# A minibinder on the helical face of an enoyl reductase-like protein

Let's begin with the surface our binder covers. It belongs to an enoyl reductase-like protein from Afipia, and it is mostly helical, with hydrophobic side chains scattered among polar and charged ones.

Here is the target, possibly one domain of the full protein: MTRFDVASLTIEGLLERYAQLSIRQGAAADLVKTSLVNRLGDQIYEISKELKRRPDDRGRALMKLFDHPNVQVRLNAARSLMSVFPEEARQQIQAIANSGSYPQSIDAGLYLSSLDGELSDLLRR

And here is our starting design, a 68-residue minibinder: SLAKIIERVIKLLEDQSDKMDPELAKSLKDNVEKFEKVAKEKKDDEKSENALFNILQQLLRIYRIINS

The binder's third helix makes most of the contact, reaching from target Tyr45 at one end to target Tyr102 at the other. Its first helix rests against target Ser114, and its second meets target Val32 and Thr34.

Every structure and binding change here is computed, and none is confirmed by measurement. Each candidate is made from the best design so far and compared with it, and substitutions are always in the binder.

## The third helix and its neighbours

We start with Ile5Ala/Gln58His, which our model estimates greatly diminishes binding. In the starting design, Ile5 on the first helix touches target Ser114, while Gln58 on the third hydrogen-bonds to target Thr34 and Asn38 and lies against Val37. The candidate cannot be placed reliably on the target, and we cannot say which substitution is responsible.

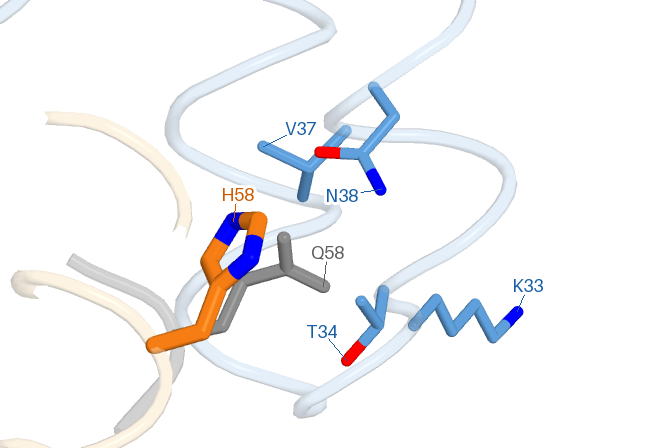
Gln58His, with the old side chain in gray, the new one in orange, and target Lys33, Thr34, Val37 and Asn38 in blue. The close-ups each come from a single predicted structure, whose polar contacts are dashed; the text counts only contacts that most of the models share.

The Arg61Tyr/Arg64Met variant is predicted to leave the binder less able to bind. Near the end of the third helix, Arg61 forms salt bridges with target Asp30 and Asp107. Tyrosine offers Asp107 a hydrogen bond but has no charge. Met64 keeps the old contact with target Tyr102, so the lost salt bridges are the likelier cause.

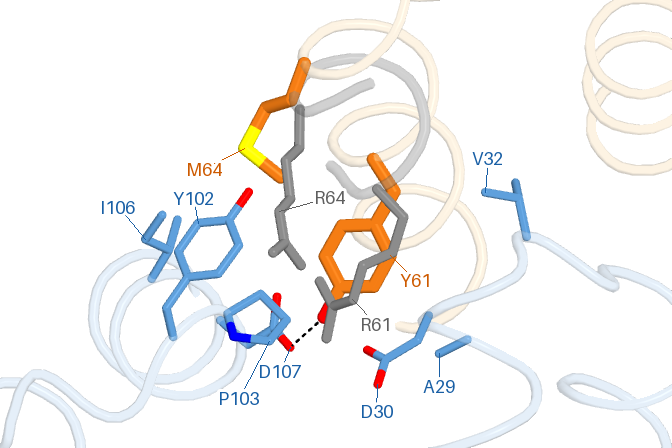
Arg61Tyr/Arg64Met among target Asp30, Tyr102, Pro103 and Asp107.

Leu2Phe/Leu56His weakens predicted binding. Binder Leu2 touches target Ser114, whereas phenylalanine finds no lasting partner. At position 56, histidine gives up leucine's contact with target Leu110 to meet Tyr111 and hydrogen-bond to Ser114. Binder Gln58 also loses its hydrogen bond to target Thr34, and the new contacts apparently fail to cover these losses.

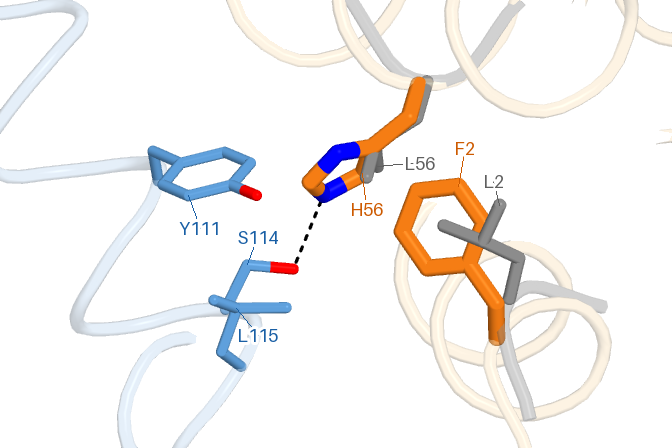
Leu2Phe/Leu56His near target Tyr111, Ser114 and Leu115, with the old binder laid onto the new pose.

Here is the prediction for Leu2Lys/Gln58Arg: binding is sharply down. Long, positive side chains replace neutral ones that face target Ser114 and the patch around target Thr34 and Val37. Size or charge could be the trouble, but we have no trustworthy complex to inspect.

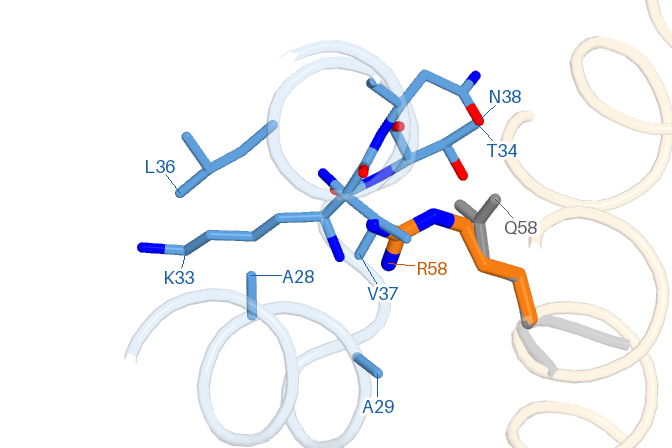
Gln58Arg near target Lys33, Thr34, Val37 and Asn38, with the variant laid onto the earlier design's pose.

## From target Tyr45 to Tyr111

Our model estimates that Lys47Gln diminishes binding. Early in the third helix, Lys47 lies against target Tyr45, and glutamine does the same. The positive charge is gone, but the contacts themselves don't explain the result.

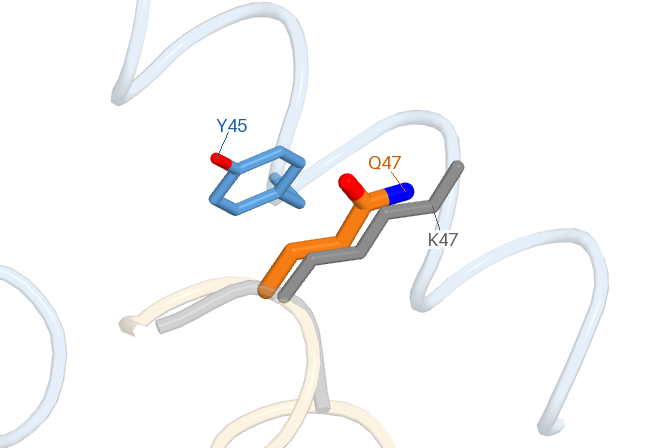
Lys47Gln beside target Tyr45.

The Phe53Ala variant is expected to be less able to bind the target. From the middle of the third helix, Phe53 presses its ring against target Arg79 and Tyr111. Alanine hardly reaches either. An aromatic face suits both arginine's flat, charged group and another ring, so losing that surface plausibly explains the drop.

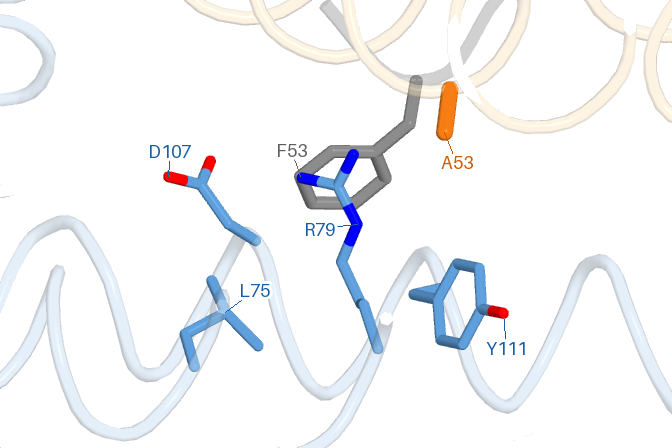
Phe53Ala facing target Leu75, Arg79, Asp107 and Tyr111.

Ser1Ile/Phe53Leu greatly weakens modelled binding. Ser1, at the binder's tip, only grazes target Ser114, and leucine keeps position 53 hydrophobic while removing its ring. No dependable bound arrangement emerges. Hydrophobicity alone may be insufficient beside target Arg79 and Tyr111, though the paired substitution clouds that reading.

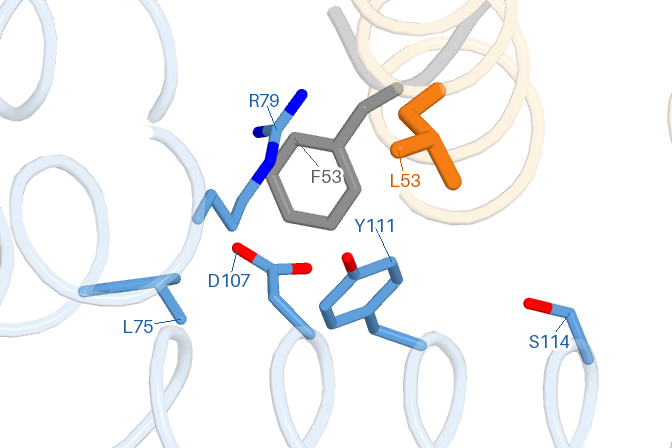
Phe53Leu among target Leu75, Arg79, Asp107 and Tyr111.

For Lys47Phe/Leu60Trp, the computed call is that binding is far down. Large rings replace the side chains that touch target Tyr45 and Leu110, respectively, and the binder's placement becomes uncertain. Crowding is one possibility, and the loss of lysine's charge is another.

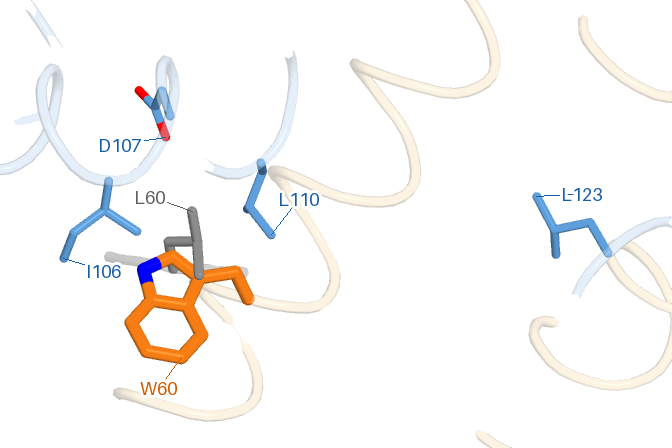
Leu60Trp near target Ile106, Asp107, Leu110 and Leu123.

## The salt bridges and hydrogen bonds

Our model estimates that Arg61His severely diminishes binding. Histidine is shorter than arginine and mostly neutral, so it is poorly equipped to bridge target Asp30 and Asp107. We get no convincing complex, and because this substitution comes alone, it points directly to the importance of binder Arg61.

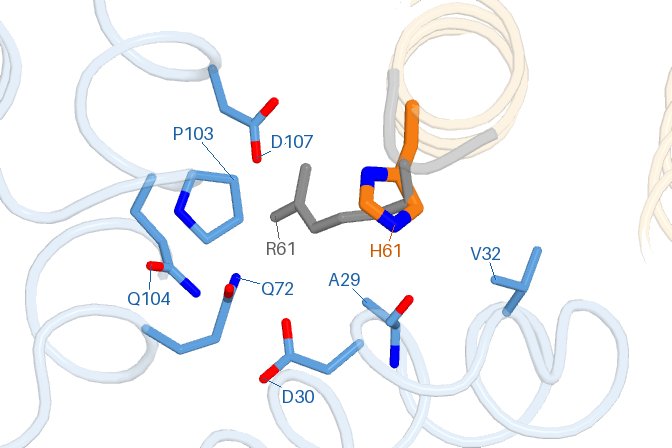
Arg61His among target Ala29, Asp30, Pro103 and Asp107.

The Glu46Gln variant is predicted to leave the binder much less able to bind. Near the start of the third helix, glutamine preserves the contact with target Tyr45 but loses the salt bridge to target Lys52. Farther away, binder Leu24 and Gln58 stop pressing on target Val32 and Thr34, respectively. Glutamate and glutamine have nearly the same shape, which suggests that charge matters here.

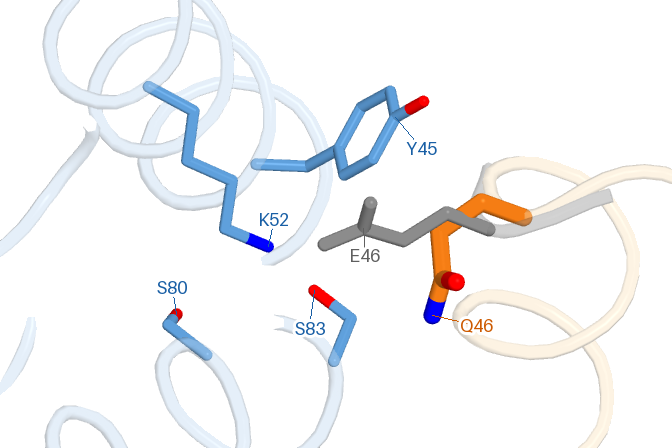
Glu46Gln near target Tyr45, Lys52, Ser80 and Ser83.

Gln57Thr/Gln58His weakens predicted binding by a wide margin. Binder Gln57 hydrogen-bonds to target Gln72, a reach that threonine may be too short to make. Histidine again replaces the glutamine serving target Thr34 and Asn38. With the binding geometry unresolved, we can't divide the blame.

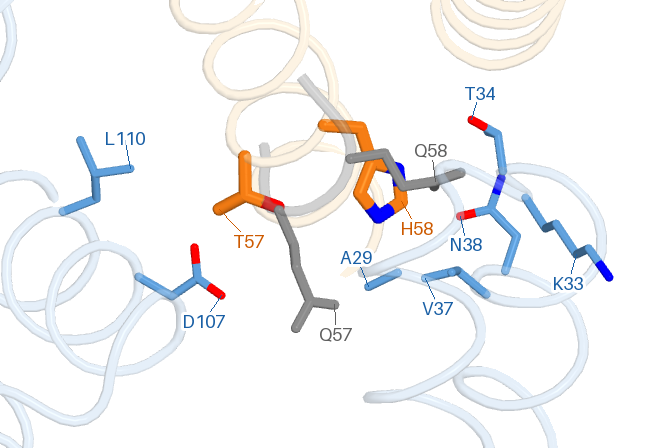
Gln57Thr/Gln58His with target Thr34, Val37, Asn38, Asp107 and Leu110.

Here is the prediction for Glu46Pro/Gln58Tyr: binding is steeply down. Proline removes the charge that pairs with target Lys52 and may disturb the helix, while tyrosine brings bulk toward target Thr34 and Val37. Either could explain why the model cannot settle on a complex. The starting design remains the best design so far.

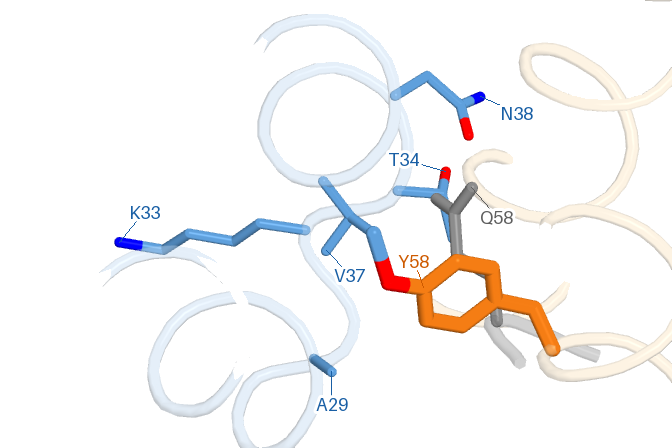
Gln58Tyr beside target Lys33, Thr34, Val37 and Asn38.

## Around target Arg79 and the helix bearing Val37

Our model estimates that Asn50Phe/Tyr63Phe boosts binding. Binder Asn50 touches target Tyr45 and hydrogen-bonds to target Arg79. Phenylalanine spreads across target Gly41, Ile44, Tyr45 and Arg79, with a backbone hydrogen bond to that arginine. Position 63 has no consistent target contact before or after, so the broader packing at 50 is the likely benefit, though it isn't tested alone. We carry both substitutions forward.

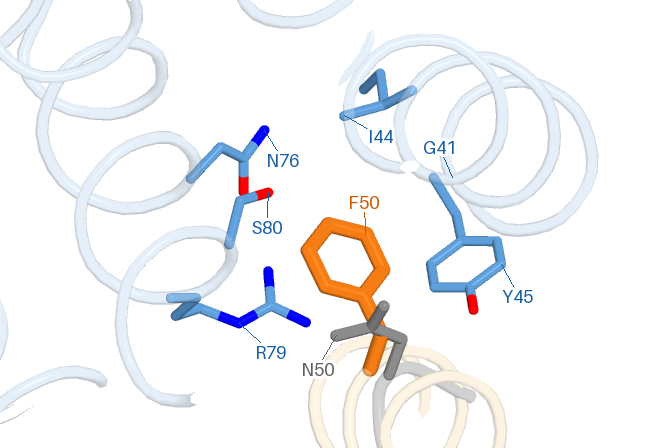
Asn50Phe among target Gly41, Ile44, Tyr45 and Arg79.

The Phe50Asn/Phe53Leu variant is expected to be far less able to bind. Back as asparagine, position 50 retains only the backbone hydrogen bond to target Arg79. Leu53 still meets target Arg79 and Tyr111 but misses Leu75 and Asp107, which Phe53 reaches in the best design so far. Binder Leu2 also leaves target Ser114, while binder Ile5 picks up target Leu119. Removing both rings seems to hollow out the interface.

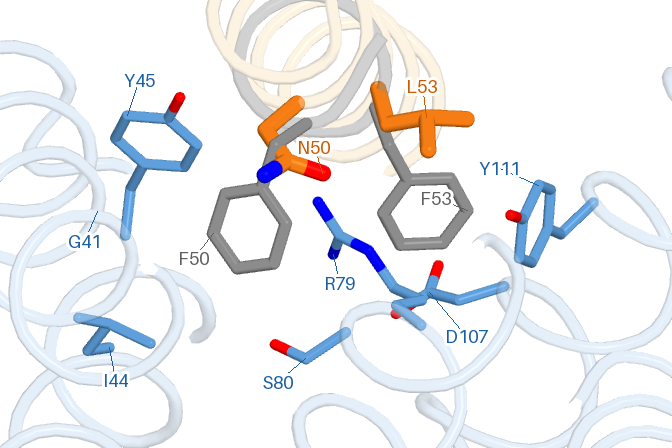
Phe50Asn/Phe53Leu facing target Ile44, Tyr45, Arg79, Asp107 and Tyr111.

Gln58Asp/Arg61Lys greatly weakens computed binding. Aspartate brings a negative charge to the position facing target Thr34 and Val37. Lysine stays positive but lacks the broad, forked tip with which arginine engages target Asp30 and Asp107. Both are plausible costs, although there is no reliable bound structure to check.

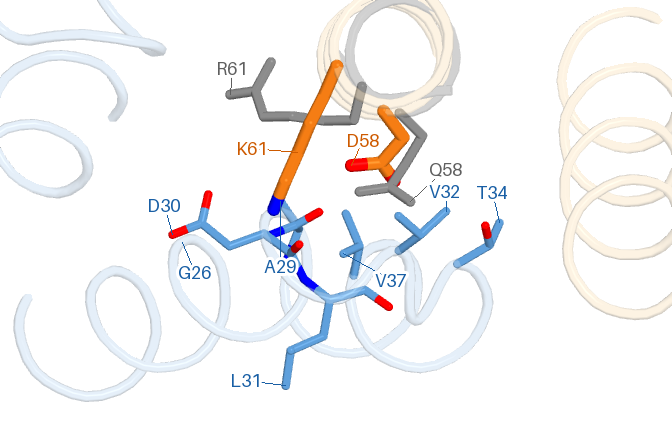
Gln58Asp/Arg61Lys near target Asp30, Val32, Thr34 and Val37, with the variant laid onto the earlier design's pose.

For Phe53Lys, the modelled call is that binding is sharply down. A flexible, positive side chain replaces the ring nestled against target Leu75, Arg79, Asp107 and Tyr111, and the binder no longer docks convincingly. Burying a charge beside that arginine may add to the cost of losing the ring.

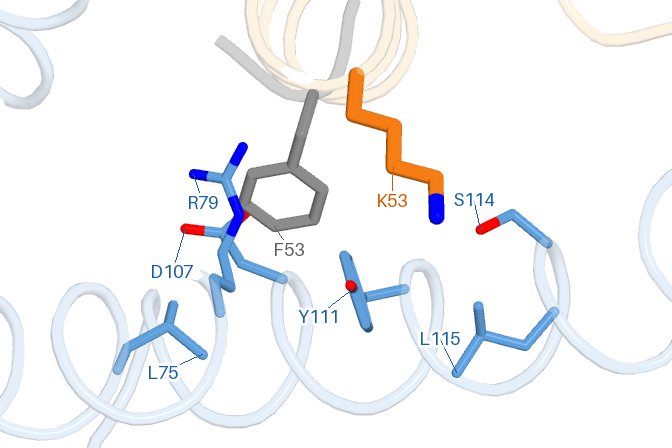
Phe53Lys among target Leu75, Arg79, Asp107 and Tyr111.

Our model estimates that Arg8Ala/Ala51Arg boosts binding. Neither original residue holds a contact with the target, nor does Ala8 on the first helix. Arg51, however, reaches from the third helix to form a salt bridge with target Asp42. Binder Lys47 also gains a salt bridge to the target's own Glu46, and binder Arg61 regains contact with target Ala29. Better charge pairing probably helps, though we can't separate the substitutions. Both are carried forward.

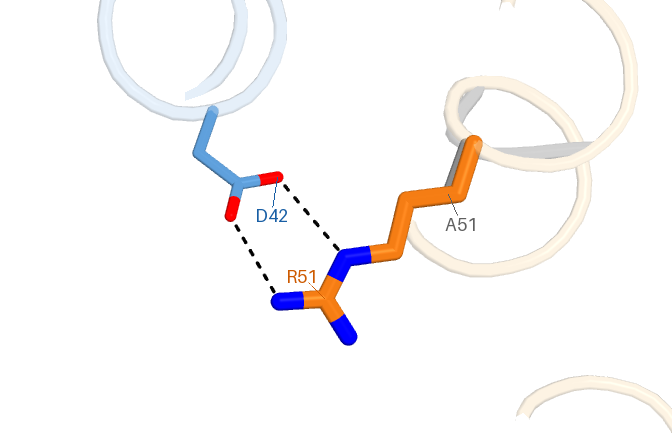
Ala51Arg beside target Asp42.

The Gln58Leu variant is predicted to leave the binder better able to bind. At this stage, Gln58 hydrogen-bonds to target Thr34 and touches Val37. Leucine gives up the hydrogen bond and settles against target Val32, Thr34 and Val37. This methyl-rich patch seems to prefer a medium-sized aliphatic side chain, which also fits the setbacks with histidine, arginine, tyrosine and aspartate, although each came with another substitution. We keep the leucine.

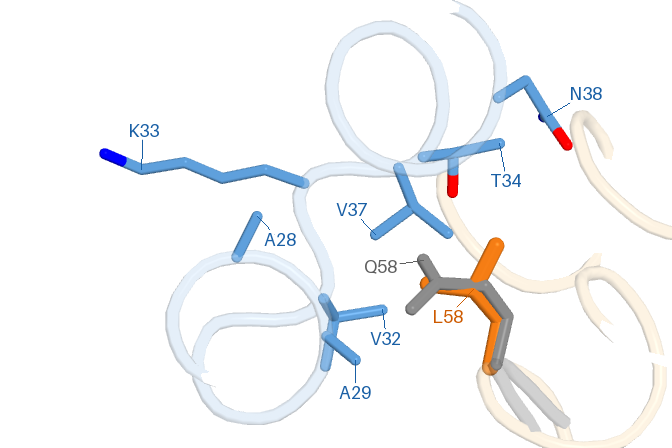
Gln58Leu among target Val32, Thr34, Val37 and Asn38.

Lys47Leu/Arg61Met severely weakens predicted binding. Lys47 pairs with target Glu46, and Arg61 with target Asp30 and Asp107. Their replacements offer nonpolar surface but cannot form salt bridges, and no credible complex results. That agrees with the earlier losses when either position alone gives up its charge.

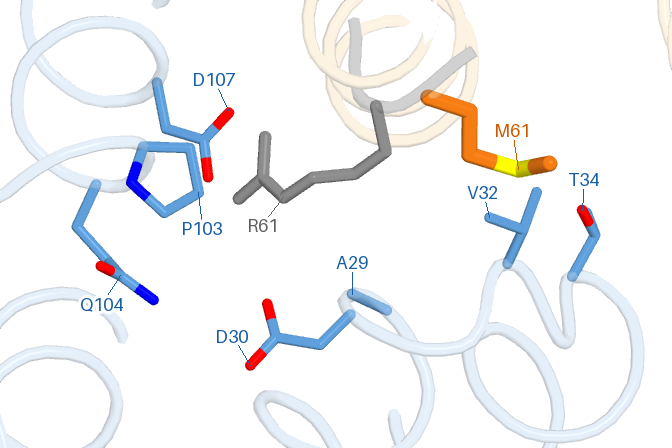
Arg61Met near target Ala29, Asp30, Pro103 and Asp107.

## The whole interface

The best design overall carries Arg8Ala/Asn50Phe/Ala51Arg/Gln58Leu/Tyr63Phe. It is predicted to bind far better than the starting design, and its interface is modelled with confidence.

Here is its sequence: SLAKIIEAVIKLLEDQSDKMDPELAKSLKDNVEKFEKVAKEKKDDEKSEFRLFNILQLLLRIFRIINS

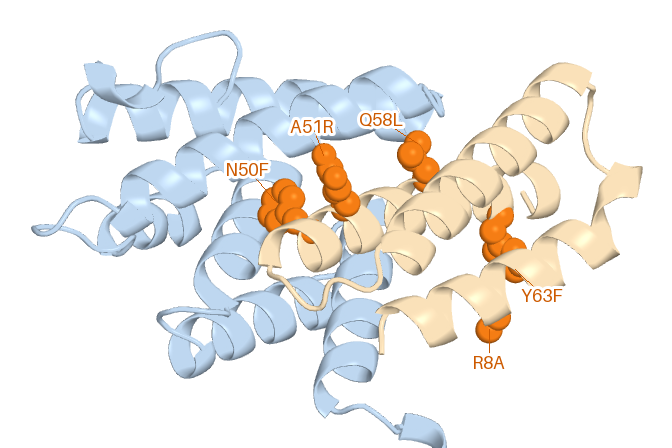
The final complex, with the target in pale blue, the binder in pale orange, and side chains that differ from the start as orange spheres.

So what does this target want? The predictions favor a helix with hydrophobic contacts along its middle and matched charges toward its ends. They favor phenylalanine at binder position 50, over target Gly41, Ile44 and Tyr45, and at 53, against target Leu75, Arg79 and Tyr111. At 58 they favor leucine, beside target Val32 and Val37.

For the charges, they favor binder Glu46 opposite target Lys52, binder Lys47 and Arg51 opposite target Glu46 and Asp42, and binder Arg61 between target Asp30 and Asp107. Keeping binder Leu56, Gln57 and Leu60 also looks sensible, though that evidence, like the evidence for Phe50 and Arg51, comes from paired substitutions.

The predictions argue against neutralizing those charges, swapping out Arg61 or removing the ring at 53, and, more tentatively, against putting a charged or aromatic side chain at 58.